Side-chain swaps in an antibody Fv directed at thioredoxin

The target was a thioredoxin from Actinomycetes, one of a family of small redox proteins. The site on it combined a helical stretch near the N-terminus with neighboring loops and strand ends, and offered both charged and nonpolar side chains.

Target sequence: MAPKPVDALTETAFPDRVLAAETPVLIQFWAPWCAPCRMMTPIVEQIAEEQKGHLDVVKVNVDDEPALAIQHGVSSIPAFIVYADGERKEQWVGASPKPVLERTLAAYLR

Starting Fv: VH: QVQLVQSGAEVKKPGASVKVSCKAFGYGLTSNLVHWVRQAPGQGLEWVGWIHLKYGATRYAQKFQGRVTMTRDTSISTAYMELSRLRSDDTAVYYCARPHRVRGRLEESWGQGTMVTVSS VL: DIQMTQSPSSVSASVGDRVTIACQASQYISDHVNWYQQRPGKAPQLLIYKATILRSGVPSRFSGSGSGTDFTLTINSLQPEDFATYYCQQTLLRPRTFGGGTKLEIK

This is the structural model for those sequences.
């Protein structure tokens, strides 16, 4: 049983989907040519399904949305950002195992 | 505990503008979003827009685009909604609402409402 | 704009009854739905967010369900203080459209 794909986020939708979100938002910055990013895809999809209602998960293709990457200072991918209460709370770079990602998110899901 | 207090009722003529204020009181207020919602007498709720207090970003319902301006003054914890070129069907109670999170759960504070009456 | 079709527009029920209110979105909105209670003469109050999560302090007789386009608010064992108008709202994209409301009248 496969989790649903995570929604793609555009610059136009960013204010509605991220700044105005009523739950914390995890954003993954990725590209199709990025093998570590693709390895993170099933992990991020599984977390989105498990945390449905408590966390919104979206992804930004940096080739399609370079302005979002620039605005967030993203220079390496995969990169991750947590927004909560309309503010950026955390930002990090690199693929990680699911348990490591879950520990980072735990503060925002309680 | 967050409390929102709005400015008092206004009576305006068609073509005028109105500016409604929404002041926040309370400790630990970390939220950045203020929504504005209106309700014409005997009618349902209608979303007008939101403003992000930190970044100043705004989003309005299309029907108000060009007539509404949302601003804030963070030094006094106050958000504003200004509606211009008023017409009789703008007569409504205007509410501000401010979502915030307490230990991961969403809370939402509402102002008491401001009656704006537009009549010739 | 995403339309939110709410039904019924009104309902009469007795204390102790179970009441169900439906809301349908004109397009897929996942779980981006809030439910509000508005007592006469008062500002609306958030009851449920993300379709199913009760705001802190809301009695457990209230519950929300649904995902995608079809959403339901259920009140089990109706109490006198539940006399109010109820609204759904989509929260995915602007405008954050409200349903038309359901007036709950207690016999």
């Amino acid at each position: 049983m496969a989790p649903k794909p995570v929604d793609a986020l555009t610059e136009t939708a960013f204010p509605d989907r991220v700044l105005a979100a009523e739950t914390p938002v995890l954003i993954q910055f990725w590209a199709p040519w990025c093998a570590p990013c693709r390895m993170m895809t099933p992990i991020v999809e599984q977390i989105a399904e498990e945390q449905k209602g408590h966390l919104d998960v979206v992804k930004v293709n940096v080739d399609d949305e370079p302005a979002l990457a620039i605005q967030h200072g993203v220079s390496s991918i995969p990169a991750f950002i947590v927004y909560a209460d309309g503010e950026r709370k955390e930002q990090w770079v690199g693929a990680s195992p699911k348990p490591v990602l879950e520990r980072t998110l735990a503060a925002y899901l309680r | 505990q967050v409390q929102l207090v709005q400015s008092g009722a206004e009576v305006k003529k068609p073509g005028a503008s109105v500016k409604v204020s929404c002041k926040a009181f309370g400790y630990g207020l970390t939220s950045n979003l203020v929504h504005w919602v209106r309700q014409a007498p005997g009618q349902g709720l209608e979303w007008v827009g939101w403003i992000h207090l930190k970044y100043g970003a705004t989003r309005y319902a299309q029907k108000f685009q060009g007539r509404v301006t949302m601003t804030r003054d963070t030094s006094i914890s106050t958000a504003y909604m200004e509606l211009s070129r008023l017409r009789s069907d703008d007569t409504a109670v205007y509410y501000c609402a401010r979502p915030h999170r307490v230990r991961g759960r969403l809370e939402e504070s509402w102002g008491q409402g401001t009656m704006v009456t537009v009549s010739s | 704009d995403i339309q939110m079709t709410q039904s019924p527009s009104s309902v009469s029920a007795s204390v102790g009854d179970r009441v169900t209110i439906a809301c349908q979105a004109s397009q897929y909105i996942s779980d981006h739905v809030n439910w509000y209670q508005q007592r006469p003469g008062k500002a609306p109050q958030l009851l449920i967010y993300k379709a199913t999560i009760l705001r802190s302090g809301v009695p457990s007789r209230f519950s929300g369900s649904g995902s995608g386009t079809d959403f339901t608010l259920t009140i089990n064992s109706l109490q006198p203080e539940d006399f109010a108008t109820y609204y759904c709202q989509q929260t995915l994209l602007r405008p954050r459209t409200f349903g038309g409301g359901t007036k709950l009248e207690i016999k």

All structures and outcomes were computed rather than measured, so every effect on binding is a prediction. Binder residues carry H: for the heavy chain or L: for the light chain, and target residues have no prefix. Numbering runs sequentially along each chain and follows no antibody scheme. Each mutant was made from, and compared with, the best design so far, called the reference.

The first mutant, L:L92E, put a carboxylate in place of a CDR-L3 leucine that lay against R17. Set against the reference, it was predicted to be a far weaker binder. The glutamate found no lasting partner and L:L93 lost contact with D16, although H:W50 gained a hydrogen bond to that residue. Nonpolar contact with R17 was apparently worth more than an opposite charge that formed no salt bridge.

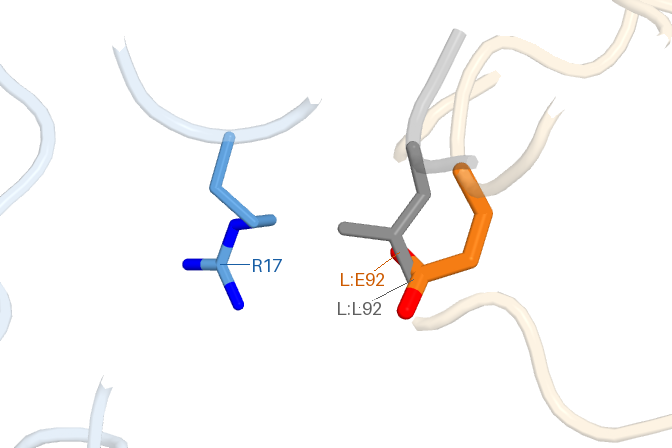
L:L92E beside R17, with the old side chain in gray, the new one in orange and the target in blue. Throughout, dashed lines are the polar contacts of just the one model drawn; only those that persist from model to model count as bonds in the text.

L:R96P replaced a CDR-L3 arginine that hydrogen-bonded to the backbone of A20 and formed a salt bridge with E22. Predicted affinity fell sharply. Proline made no steady contact, and L:L92 and L:L93 came away from the target, while H:W50 and L:R94 engaged D16. The missing charge was a likely cause, and the rigid ring may also have distorted the loop.

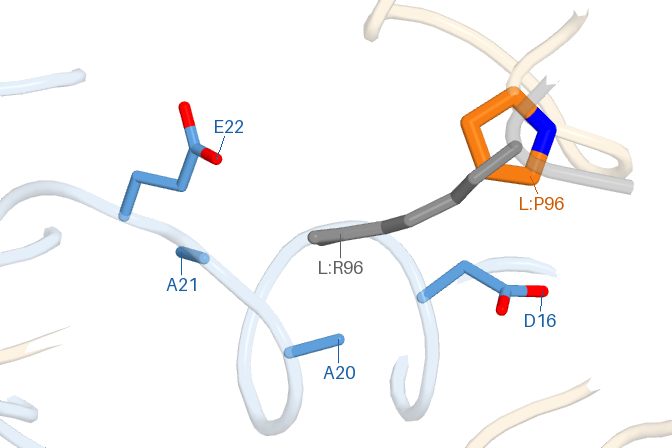
L:R96P with target residues D16, A20, A21 and E22.

H:R103G removed a CDR-H3 side chain that only grazed R110. Modeled binding afterward was about the same, and the swap was not kept. Glycine stayed just as marginally in touch with R110, suggesting that the arginine had contributed little.

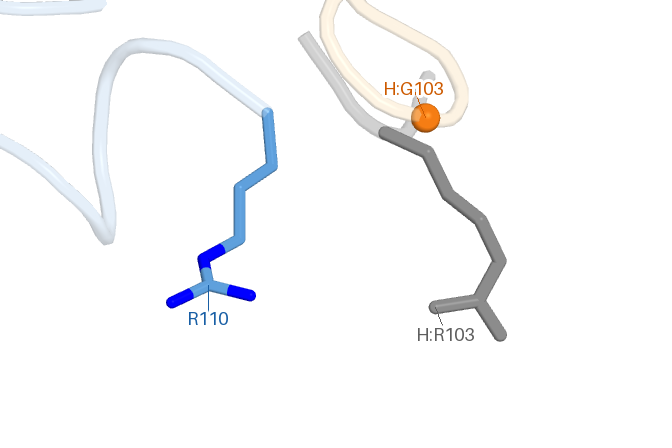
H:R103G near target residue R110.

L:R94K exchanged one basic residue for another in CDR-L3, where the arginine made scant contact with D16. The predicted effect on binding was favorable, and this mutant became the reference. Lysine also hardly reached D16, but H:R59 gained a salt bridge to it. H:E108 no longer sat close to the like-charged E22, and H:G104 lost a backbone hydrogen bond with R110. The benefit may therefore have been indirect.

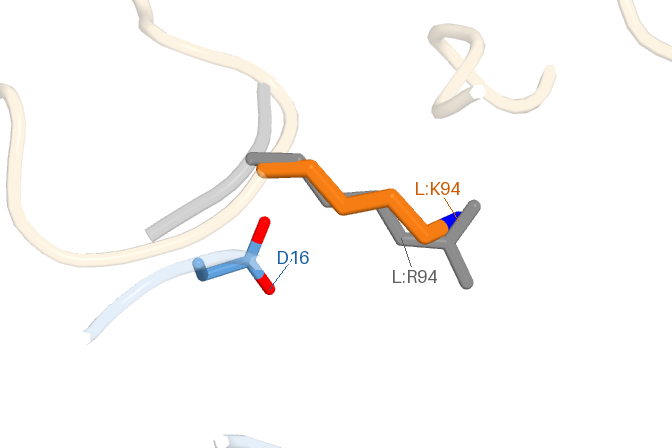
L:R94K near target residue D16.

H:Y55N shortened a CDR-H2 tyrosine that, in this reference, brushed G86, E87 and R88. The modeled interface was plausibly less stable. Asparagine skimmed only G86, H:H52 moved its hydrogen bond from the backbone of G86 to that of D85, and L:K50 left T23, while CDR-H3 gained bonds to G53 and H54. These mixed changes gave no clear explanation, though the ring may have helped seat the loop.

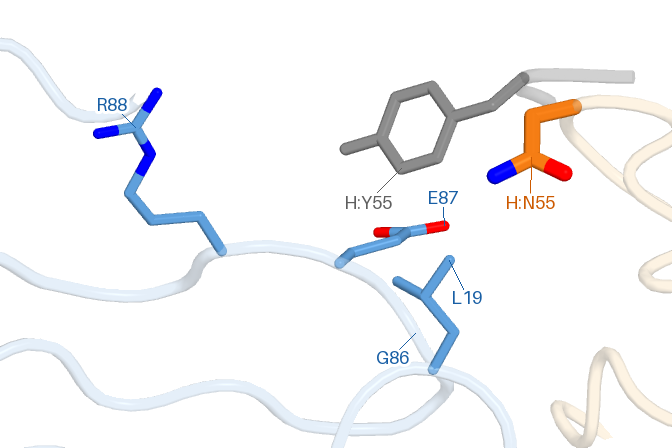
H:Y55N with target residues L19, G86, E87 and R88.

H:W50I replaced the CDR-H2 tryptophan that rested on P15 and A20. Compared with the reference, the mutant was predicted to be a much weaker binder. It could not be placed reliably on the target, so its contacts were unknown. A small branched side chain presumably could not cover the surface spanned by the indole.

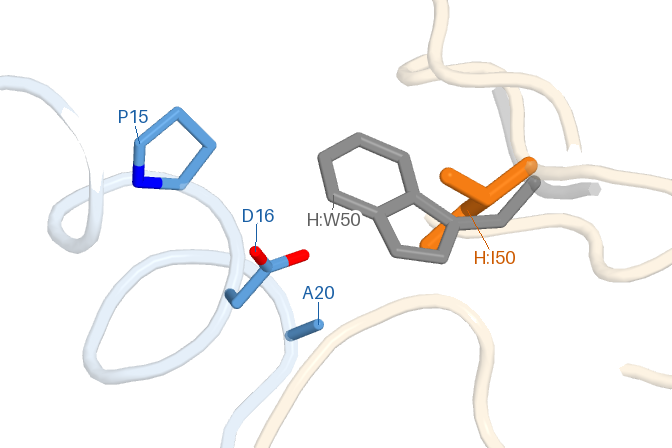
H:W50I, laid onto the pose of the reference, with target residues P15, D16 and A20.

L:K94S put a small hydroxyl side chain where the lysine hardly reached D16. Computed affinity increased, and serine was carried forward. It hydrogen-bonded to D16 through both backbone and side chain, and H:W50 added a bond to the same aspartate. Short donors suit a carboxylate, and these bonds probably outweighed the return of H:E108 toward E22 and some lost light-chain packing on E22 and T23.

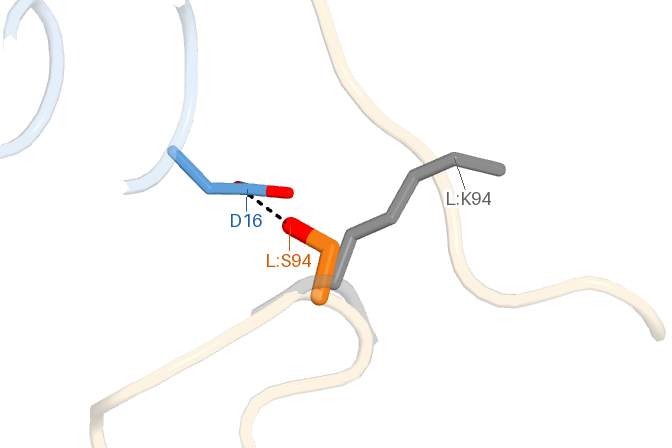
L:K94S beside target residue D16.

L:D31N neutralized a CDR-L1 aspartate that lightly touched K52 and G53. Binding after the swap was predicted to be stronger, and the mutant became the reference. Asparagine settled against K52, and L:K50 regained contact with T23. The aspartate had approached D56 in earlier models, so a neutral amide may have suited this neighborhood better, despite the nearby target lysine.

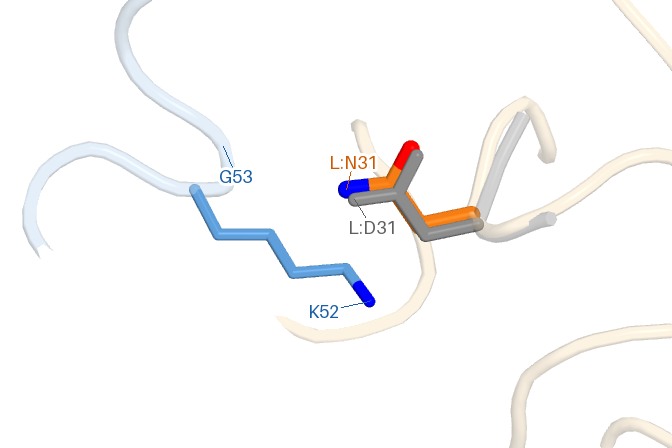
L:D31N with target residues K52 and G53.

H:L106R introduced a positive charge at a CDR-H3 leucine that leaned on E22. The computed effect on binding was unfavorable. Yet arginine kept that contact and added a salt bridge, L:N34 and L:T91 engaged E22, and the close approach of H:E108 disappeared. The contacts did not explain the result, although the cost of stripping water from a bulky charged group was one possibility.

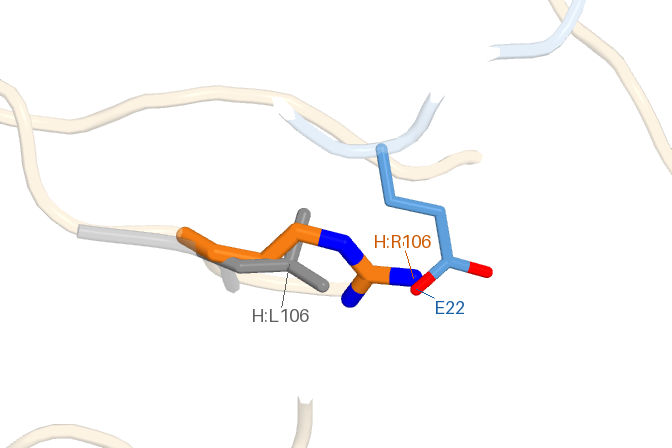
H:L106R beside target residue E22.

L:I53Q placed a polar side chain at a CDR-L2 isoleucine that lay over G53. The modeled interface was plausibly as stable as before, and the reference stood. Glutamine covered G53 too, so this contact did not seem to require a hydrophobic residue.

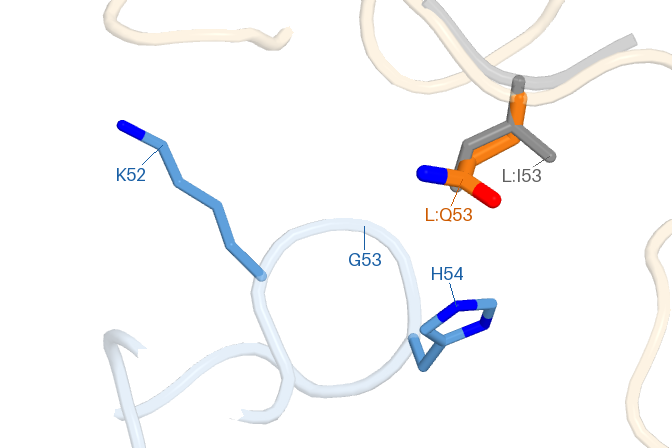
L:I53Q with target residues K52, G53 and H54.

L:R96K kept the charge of the arginine that linked the A20 backbone and E22. Set against the reference, it was predicted to be a roughly equivalent binder, and arginine was retained. Lysine gave up both links for a salt bridge with D16, while L:N34 hydrogen-bonded to E22. Together with the proline mutant, this suggested that a flexible cation mattered more here than which carboxylate it met.

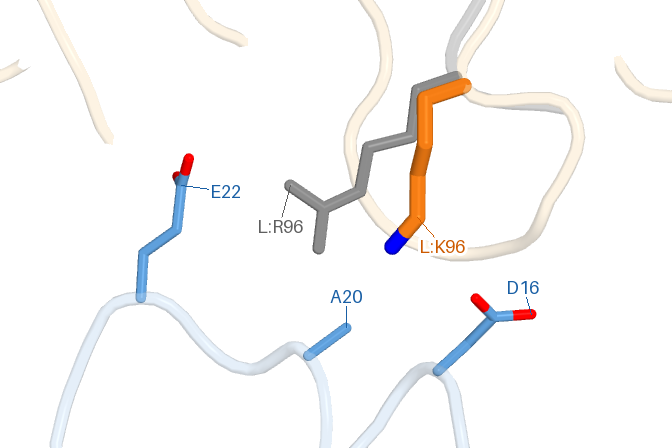
L:R96K with target residues D16, A20 and E22.

L:K50L replaced a CDR-L2 lysine that ran along T23 and G53 and formed a salt bridge with D56. Predicted affinity decreased. Leucine kept only the G53 contact, and packing was also lost between H:N32 and E87 and between H:R101 and P24. Losing the charge partner for D56 was the likeliest cause.

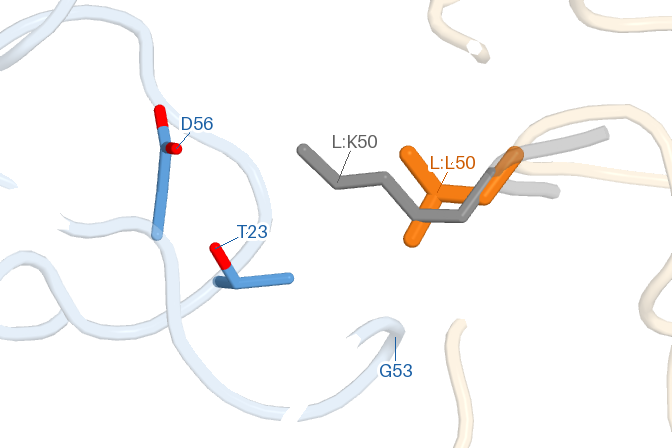
L:K50L with target residues T23, G53 and D56.

H:R59W put an indole at the CDR-H2 arginine that rested against P15. Binding was expected to be weaker. Tryptophan lay on D16 instead, L:R96 turned from A20 and E22 toward D16, and L:N34 bonded to E22. Because a similar change of partners had been tolerated in L:R96K, the lost P15 contact or crowding around D16 seemed the better explanation.

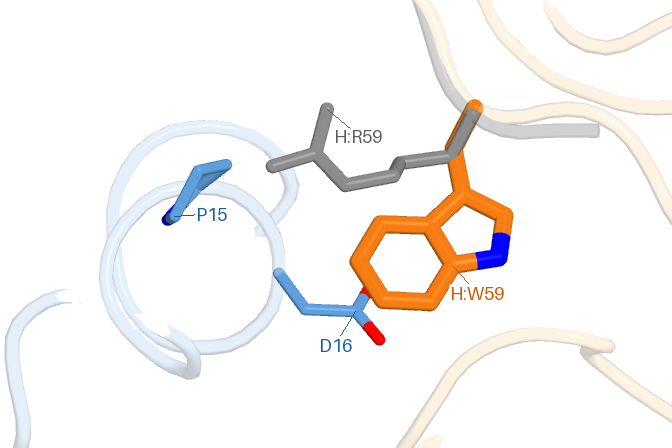
H:R59W with target residues P15 and D16.

H:W50M substituted a flexible thioether for the tryptophan, which by now covered P15, D16 and A20 and hydrogen-bonded to D16. The swap was predicted to be unfavorable for binding. Methionine reached only A20, and although H:R59 gained a salt bridge with D16, H:N32 lost its packing on E87 and H:Y55 left L19. As with isoleucine, hydrophobicity alone appeared unable to replace a broad ring bearing a hydrogen-bond donor.

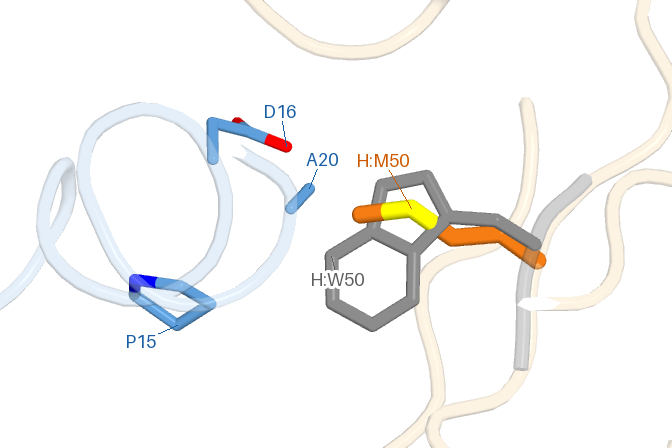
H:W50M with target residues P15, D16 and A20.

L:L93R added a charge at a CDR-L3 leucine that sat against R17. In the model, the interface was plausibly about as stable as that of the reference, which was kept. Arginine lay against D16 without forming a salt bridge, and L:N34 gained a hydrogen bond to E22. One modest contact seemed to have been traded for another.

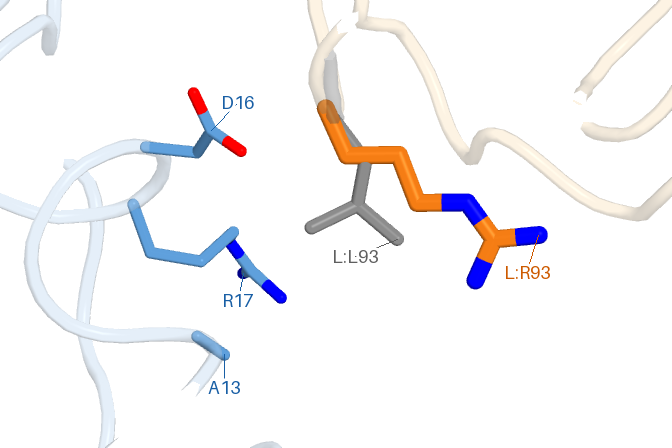
L:L93R with target residues A13, D16 and R17.

L:L93Q replaced the same leucine beside R17 with a neutral amide. The mutant was predicted to bind about as well as the reference and was not adopted. Glutamine only brushed D16, implying that this side chain carried little of the interface.

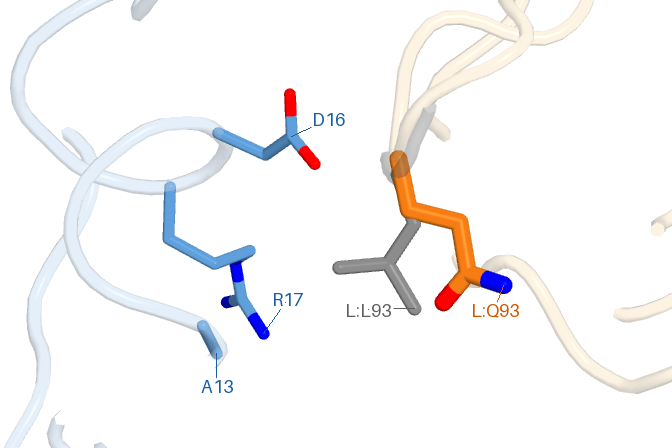
L:L93Q with target residues A13, D16 and R17.

The best design overall was L:D31N + L:R94S, with the serine reached by way of lysine. It was predicted to bind far better than the starting Fv, and its interface was modeled with confidence.

Final Fv: VH: QVQLVQSGAEVKKPGASVKVSCKAFGYGLTSNLVHWVRQAPGQGLEWVGWIHLKYGATRYAQKFQGRVTMTRDTSISTAYMELSRLRSDDTAVYYCARPHRVRGRLEESWGQGTMVTVSS VL: DIQMTQSPSSVSASVGDRVTIACQASQYISNHVNWYQQRPGKAPQLLIYKATILRSGVPSRFSGSGSGTDFTLTINSLQPEDFATYYCQQTLLSPRTFGGGTKLEIK

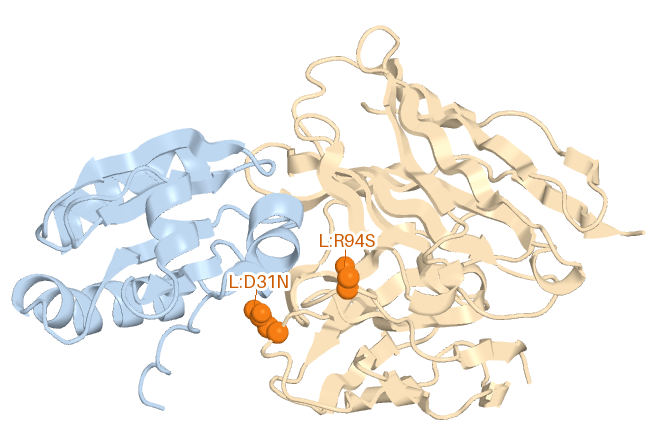
The final complex, with the target in pale blue, the binder in pale orange and the side chains of L:D31N + L:R94S as orange spheres.

For this thioredoxin, the predictions favored a binder built around the stretch from P15 to E22. They favored tryptophan at H:50 to span P15, D16 and A20, a small hydrogen-bond donor such as serine at L:94 for D16, and arginine or lysine at L:96 to meet a carboxylate. At the neighboring patch from K52 to D56, they favored lysine at L:50 and a neutral amide at L:31. Tyrosine at H:55 and arginine at H:59 each outperformed the one alternative tried, whereas H:103, L:53 and L:93 tolerated their swaps.

The changes to avoid, by the same predictions, were shrinking the CDR-H2 aromatics, putting proline at L:96, removing the charge at L:50 and adding an indole at H:59. Leucine was also preferred at L:92 and H:106, even though these positions faced R17 and E22. A charged residue on this target did not always call for the opposite charge on the binder.